Mutating a nanobody against an archaeal histone

The target is a histone from Archaea, with this sequence: MGAFAWSPLRALMKDAGAEIVSRAAVDKLMDFLEGYAKNLTDCALDIAKHSGRKKVTADDMKIAIDLVND

The starting binder is a nanobody (VHH) of 124 residues: DVQLVESGGGLVQAGGSLRLSCAASGFDFSEFIMYWGRQAPGKGREWVSGISKSGSAPAYASSVKGRFTISRDNAKNTLYLQMNNLKPEDTALYYCARSGYSGGSERRSSPRHWGQGTQVTVSS

Backbone model:
């Protein structure tokens, strides 16, 4: 069980056109998105820490997205 | 045993160039985002540059963009920083660092690590 709620993620999949989805499909997407968000945050936190800051800024996240999405 | 060993620092006149190297051992180098940072006397630490796992996506602090080039050779487990048009403000202890992020299809976390650094001194 992760940080994201199941029901809103199912609704996003429906908005994207997936009218019928299995529970397992939603679970797989949720696990991936949670892991990806944590990886981006770890990278952004590295940038903040090496700049002598505790706060992760939007600029830190922008760099992190570029570095992680190789 | 994780080790990061920087080399290539020295004394150079303003406008000159230096190429720093960071030799990595004790971990799977190609699985980590890598950074360069610097520390000048009487100043805080500054993030200088980072590079993606494959080496295809570099990033730079605004203070060095256009003058410094980060690269990596994953076959040699080595990170590089080419520093051109050096200025006295670039004088610092330069260190390489391994990210806490270890890529792949699944999220992985590892302890952050950095080297002892190599001194770069730019005279006016």
């Amino acid at each position: 069980m992760g940080a994201f709620a199941w029901s809103p993620l199912r609704a996003l999949m429906k908005d994207a056109g997936a009218e019928i989805v299995s529970r397992a499909a939603v679970d797989k997407l949720m696990d991936f998105l949670e892991g990806y968000a944590k990886n981006l945050t770890d990278c952004a936190l590295d940038i903040a820490k090496h700049s002598g800051r505790k706060k992760v800024t939007a600029d830190d996240m922008k760099i992190a997205i570029d570095l992680v999405n190789d | 045993d994780v080790q990061l060993v920087e080399s290539g620092g020295g004394l150079v006149q303003a406008g000159g160039s230096l190429r720093l190297s960071c030799a990595a051992s004790g971990f799977d180098f190609s699985e980590f985002i890598m950074y360069w940072g610097r520390q000048a006397p009487g100043k805080g630490r500054e993030w200088v540059s980072g590079i993606s796992k494959s080496g295809s996506a570099p990033a730079y602090a605004s203070s060095v963009k256009g003058r410094f080039t980060i690269s990596r050779d994953n076959a040699k487990n080595t990170l590089y920083l080419q520093m051109n048009n050096l200025k006295p403000e670039d004088t610092a202890l330069y260190y390489c660092a391994r990210s806490g992020y270890s890529g792949g299809s699944e999220r992985r976390s590892s302890p952050r690590h950095w080297g002892q650094g190599t001194q770069v001194t730019v005279s006016s």

The site is mostly helical. One stretch of the target runs from F32 to S51 and includes the polar N39, the acidic D42 and D46, and H50. A second presents the hydrophobic I63, L67 and V68 alongside the acidic D66, with D70 in the loop beyond. Both chains are numbered sequentially, without an antibody numbering scheme.

All structures and binding effects here are computed rather than measured, and may be mistaken. Each step mutates the template, meaning the best design so far.

1. I33T, in the binder's CDR1, reduces predicted binding. I33 rests against target L67 and V68, whereas the threonine variant cannot be placed on the target with confidence. Threonine is smaller and carries a hydroxyl, so it probably covers this hydrophobic patch less well. The template keeps I33.

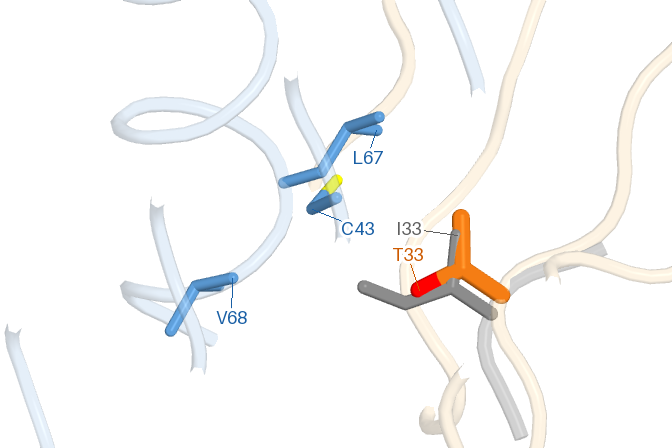
I33T near target C43, L67 and V68, with the old side chain in gray, the new one in orange and target residues in blue. Each close-up shows one of several predicted models, with close polar atoms joined by dashes; the text counts only contacts that most of the models share.

2. I33D, at the same position, also comes out behind in the prediction. No reliable pose emerges, and the mutation is dropped. Aspartate would put a charge where isoleucine meets target L67 and V68, on a protein that is already acidic nearby. Both substitutions suggest that position 33 needs a nonpolar side chain.

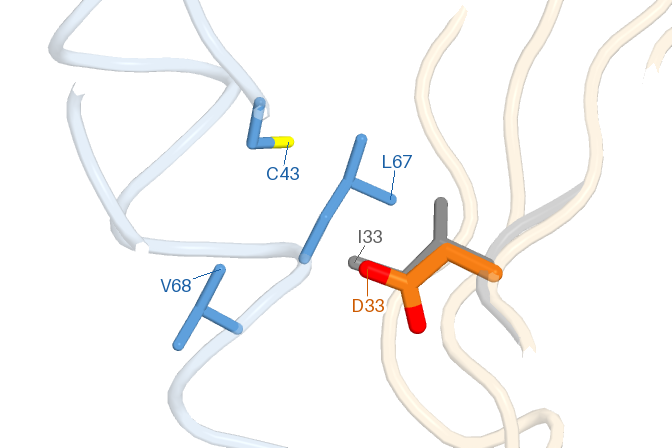
I33D, laid onto the earlier design's pose, with target C43, L67 and V68.

3. Y35V, also in CDR1, is disfavored by the calculation. The binder's tyrosine lies against target D46 and hydrogen-bonds to it. Valine has neither the reach nor the hydroxyl for that role, which may be why the model finds no dependable pose. Y35 stays.

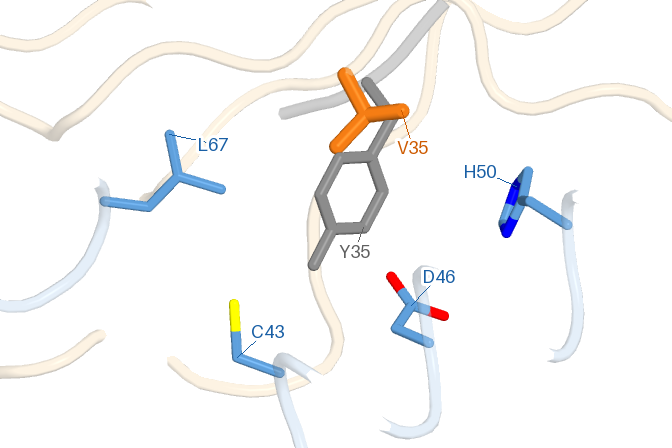
Y35V with target C43, D46, H50 and L67.

4. Y101W, in CDR3, leaves predicted binding about the same. The tyrosine sits against target N39, while the tryptophan only grazes target D42. A larger ring seems to offer nothing extra to this polar part of the helix, and the template stands.

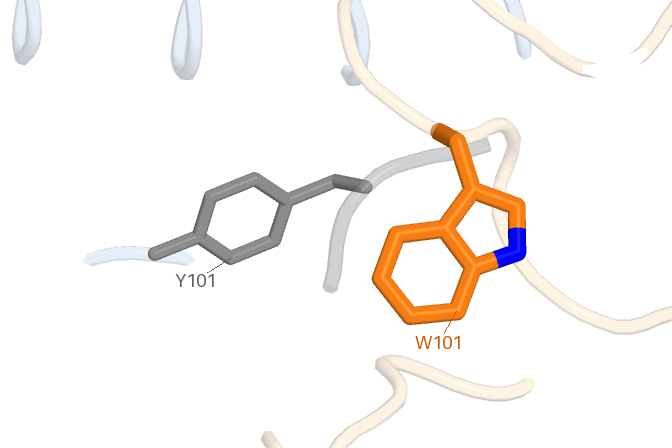
Y101W, with the old binder laid onto the new pose and no target residue close enough to be drawn.

5. Combining I33T and Y101W lowers predicted affinity. In the template, binder I33 meets target L67 and V68, and binder Y101 meets target N39, but the double mutant has no trustworthy pose. Steps 1 and 4 separate the effects: I33T is the likely cause, and tryptophan does not compensate for it. Neither is kept.

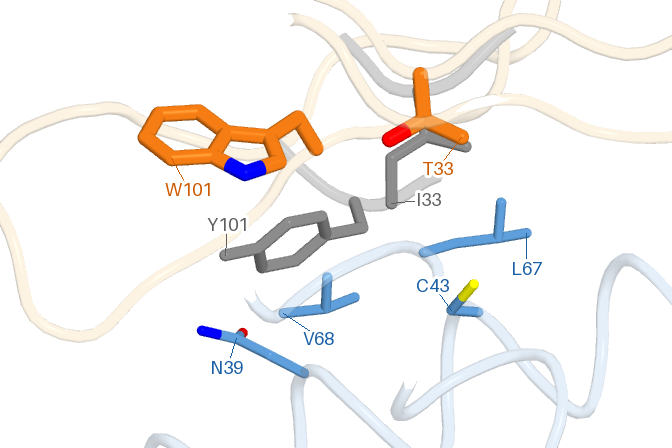
Y101W and I33T with target N39, C43, L67 and V68.

6. G103Y, in CDR3, improves predicted binding. The glycine has no consistent contact with the target, and the tyrosine lightly touches N39 and V68, one on each helical stretch. Elsewhere, binder Y101 settles against target D42, while binder R112 loses its packing against target D46. The tyrosine's own contacts are faint, so the gain may come partly from a change in loop shape. G103Y enters the template.

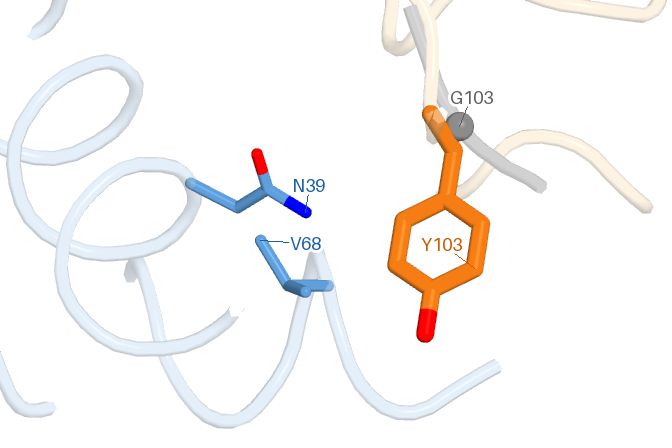
G103Y with target N39 and V68.

7. With Y101S and S105G, both in CDR3, the nanobody is more likely to bind, by the model. Serine at 101 stays against target D42 and adds a hydrogen bond, as suits a small hydroxyl beside a carboxylate. Position 105 has no stable contact before or after, though glycine may let the loop turn more easily. Binder Y103 also gains a hydrogen bond to the backbone of target C43. This step cannot divide the credit, and both mutations are carried forward.

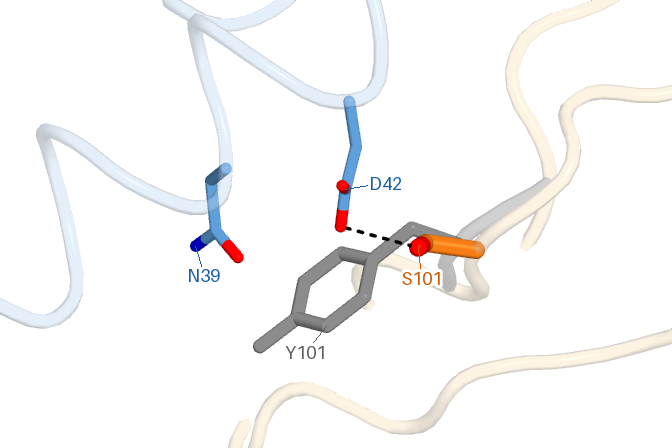
Y101S with target N39 and D42.

8. S56R in CDR2 and S99G in CDR3 together raise predicted affinity. Their own contacts do not explain it: position 56 trades a hydrogen bond to target D70 for a glancing touch, and position 99 only brushes target D46 either way. Around them, the backbone of binder W47 gains a hydrogen bond to target S51, and binder S102 now lies against target N39 and hydrogen-bonds to it. Binder G100 loses its backbone bond to target D46, and binder S101 lets go of target D42. The interface appears to settle differently, though neither mutation can be singled out. Both join the template.

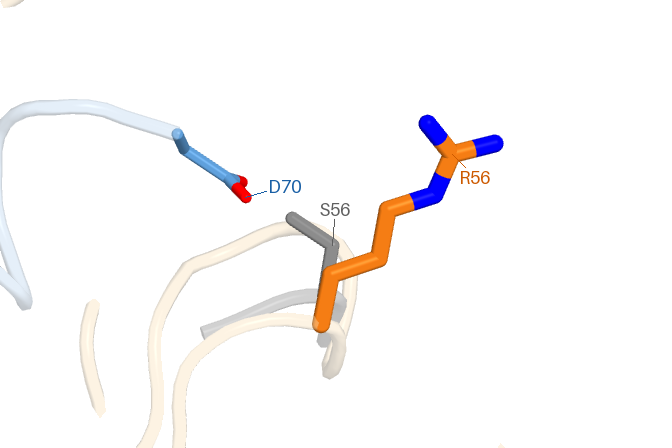
S56R with target D70.

9. R56T in CDR2 with R112N in CDR3 sharply reduces predicted binding. Threonine restores a hydrogen bond to target D70, but asparagine gives up the salt bridge and packing that R112 makes with target D46. Binder R107 gains contact with target D42, while hydrogen bonds vanish from binder W47, K53 and S102 to target S51, D70 and N39, respectively. Losing a long, positive partner for D46 is a plausible cause, although the mutations are not tested separately. The template retains both arginines.

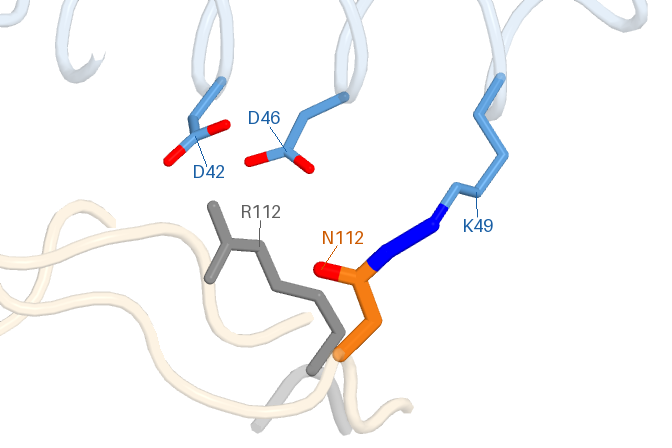
R112N with target D42, D46 and K49.

10. Y103F makes little difference to predicted affinity. Either ring skims target N39, so the binder's tyrosine hydroxyl appears dispensable in this template. Y103 remains.

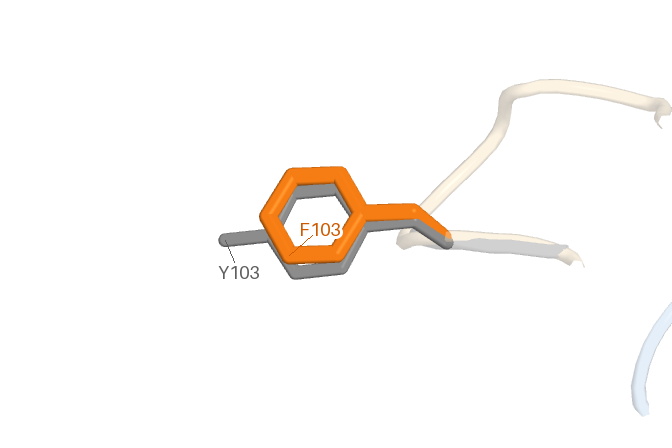
Y103F, with no target residue close enough to be drawn.

11. After Y103T and G105S, both in CDR3, predicted binding is essentially unchanged. Threonine keeps the light touch on target N39. Binder G105 lies just within reach of target F32, G35, Y36 and N39, and serine there presses more closely on F32 and G35, while binder R107 loses its packing against G35. A ring at 103 seems unnecessary in this combination, but a level result can hide opposing effects. The pair is not adopted.

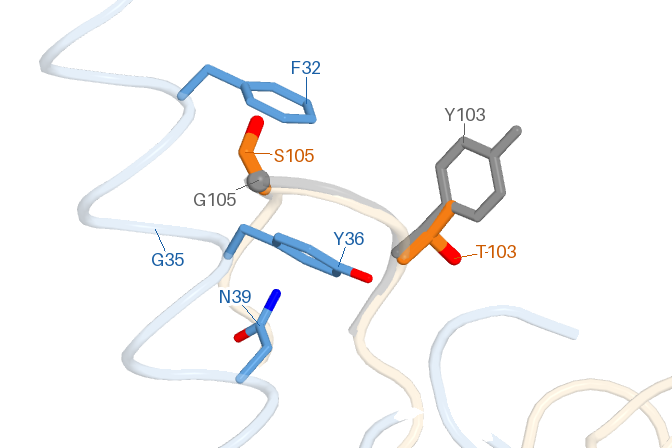
G105S and Y103T with target F32, G35, Y36 and N39.

12. G99S with Y103S, again in CDR3, falls far behind in the prediction. Position 99 still only brushes target D46, and position 103 loses its slight contact with target N39. The hydrogen bonds from binder W47, K53 and S102 disappear, as in step 9. Losses across framework, CDR2 and CDR3 suggest that the whole nanobody sits differently. Either serine could be responsible, and both are discarded.

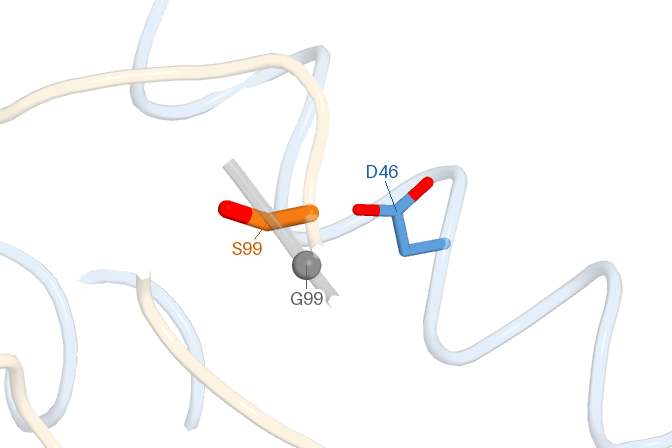
G99S with target D46.

13. G99H alone is strongly disfavored by the calculation. The binder's glycine makes only marginal contact with target D46, yet the histidine variant has no convincing pose. There may be too little room for a ring, or the loop may need a backbone shape that glycine adopts more easily. A preference for glycine would also fit steps 8 and 12. The template keeps G99.

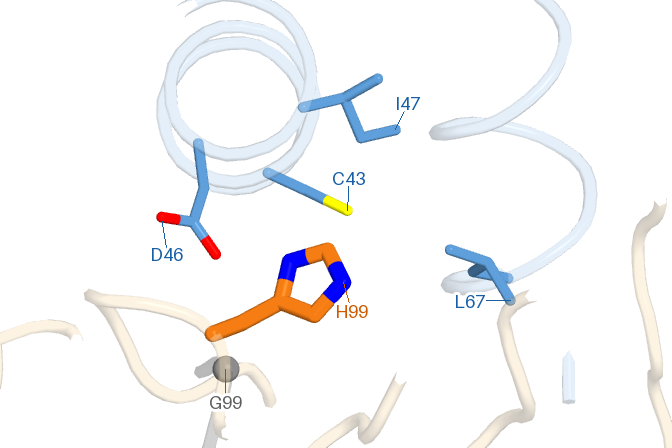
G99H with target C43, D46, I47 and L67.

14. G50I in CDR2 with R112H in CDR3 makes the nanobody much less likely to bind, by the model. Binder G50 lies at the edge of target L67, and binder R112 forms the salt bridge to target D46. The variant's pose is too uncertain to show new contacts. Isoleucine may crowd the interface, and histidine, shorter and mostly neutral, is probably a poor substitute for arginine. Their effects cannot be separated, and neither is retained.

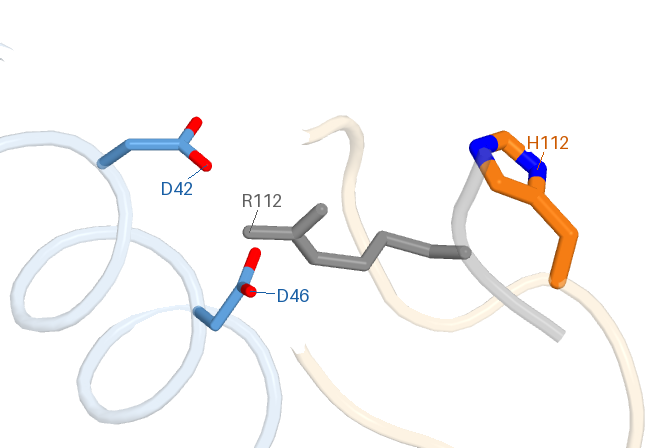
R112H with target D42 and D46.

15. I51M, in CDR2, comes out roughly level in the prediction. Both hydrophobic side chains make only a faint contact with target L67, so the exchange seems to matter little to the interface. I51 stays.

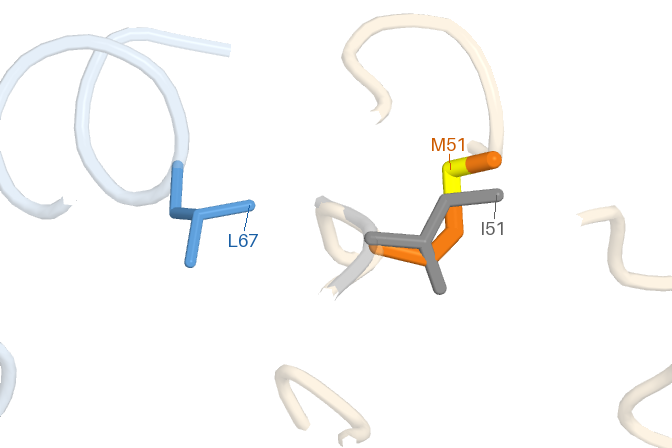
I51M with target L67.

16. G105S on its own lowers predicted affinity. As in step 11, serine rests against target F32 and G35, which glycine only grazes, so closer contact need not be favorable. The side chain may crowd the helix or restrict the binder's loop. The comparison suggests that Y103T offsets this cost in step 11, and that S105G may contribute to the gain in step 7. G105 is kept.

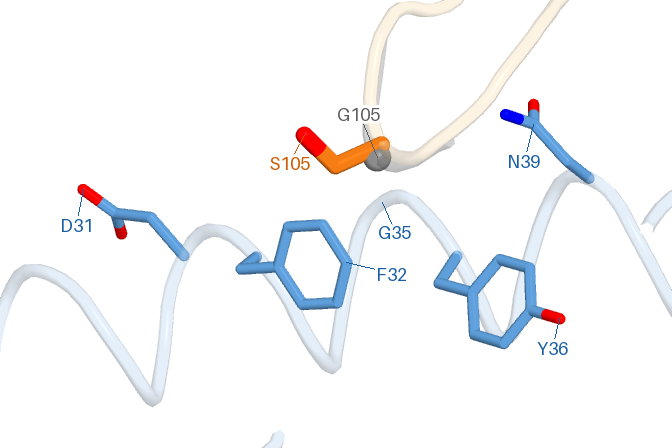
G105S with target D31, F32, G35, Y36 and N39.

The best design overall is the template from step 8, which carries S56R, S99G, Y101S, G103Y and S105G. Its predicted binding is far better than that of the start, and its interface is modelled with moderate confidence.

Its sequence is: DVQLVESGGGLVQAGGSLRLSCAASGFDFSEFIMYWGRQAPGKGREWVSGISKSGRAPAYASSVKGRFTISRDNAKNTLYLQMNNLKPEDTALYYCARGGSSYGGERRSSPRHWGQGTQVTVSS

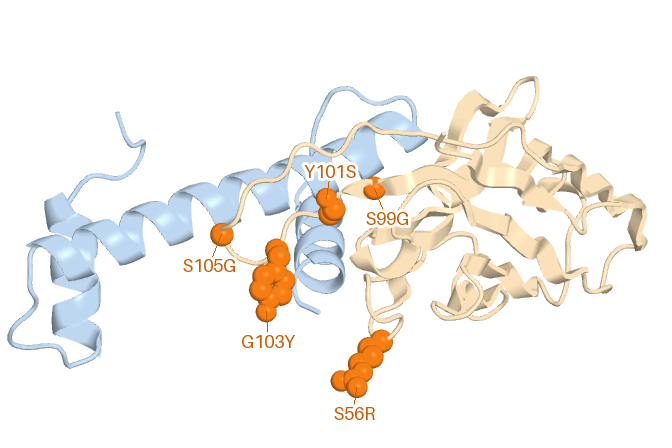
The whole final complex, with the target in pale blue, the binder in pale orange and the side chains that differ from the start as orange spheres.

The predictions favor a binder that covers the target's hydrophobic patch and gives its acidic residues polar or positive partners. Isoleucine at binder position 33 suits target L67 and V68, where threonine and aspartate are disfavored. Target D46 takes a hydrogen bond from binder Y35 and a salt bridge from binder R112. Shortening either side chain goes with lower predicted affinity, although the evidence for R112 comes only from paired mutations.

Other modelled contacts are not tested by mutation. Binder S52, S54 and the backbone of K53 hydrogen-bond to target D70. Framework residues R45, E46, W47 and Y95 gather around target H50, with W47 also covering target I47 and I63. In CDR3, S102, R107 and the backbones of G104 and E106 hydrogen-bond to target N39, and R107 forms a salt bridge with target D42.

Binder positions with little direct contact matter too. The calculation favors glycine at 99, where histidine is especially costly, and glycine at 105 when 103 is tyrosine. At 103, tyrosine is preferred to glycine and phenylalanine does about as well. Serine at 101 and arginine at 56 belong to favored pairs, but their individual worth is unknown. By these predictions, a design should avoid polarity at 33, bulk at 99 and the loss of the long side chains that reach target D46.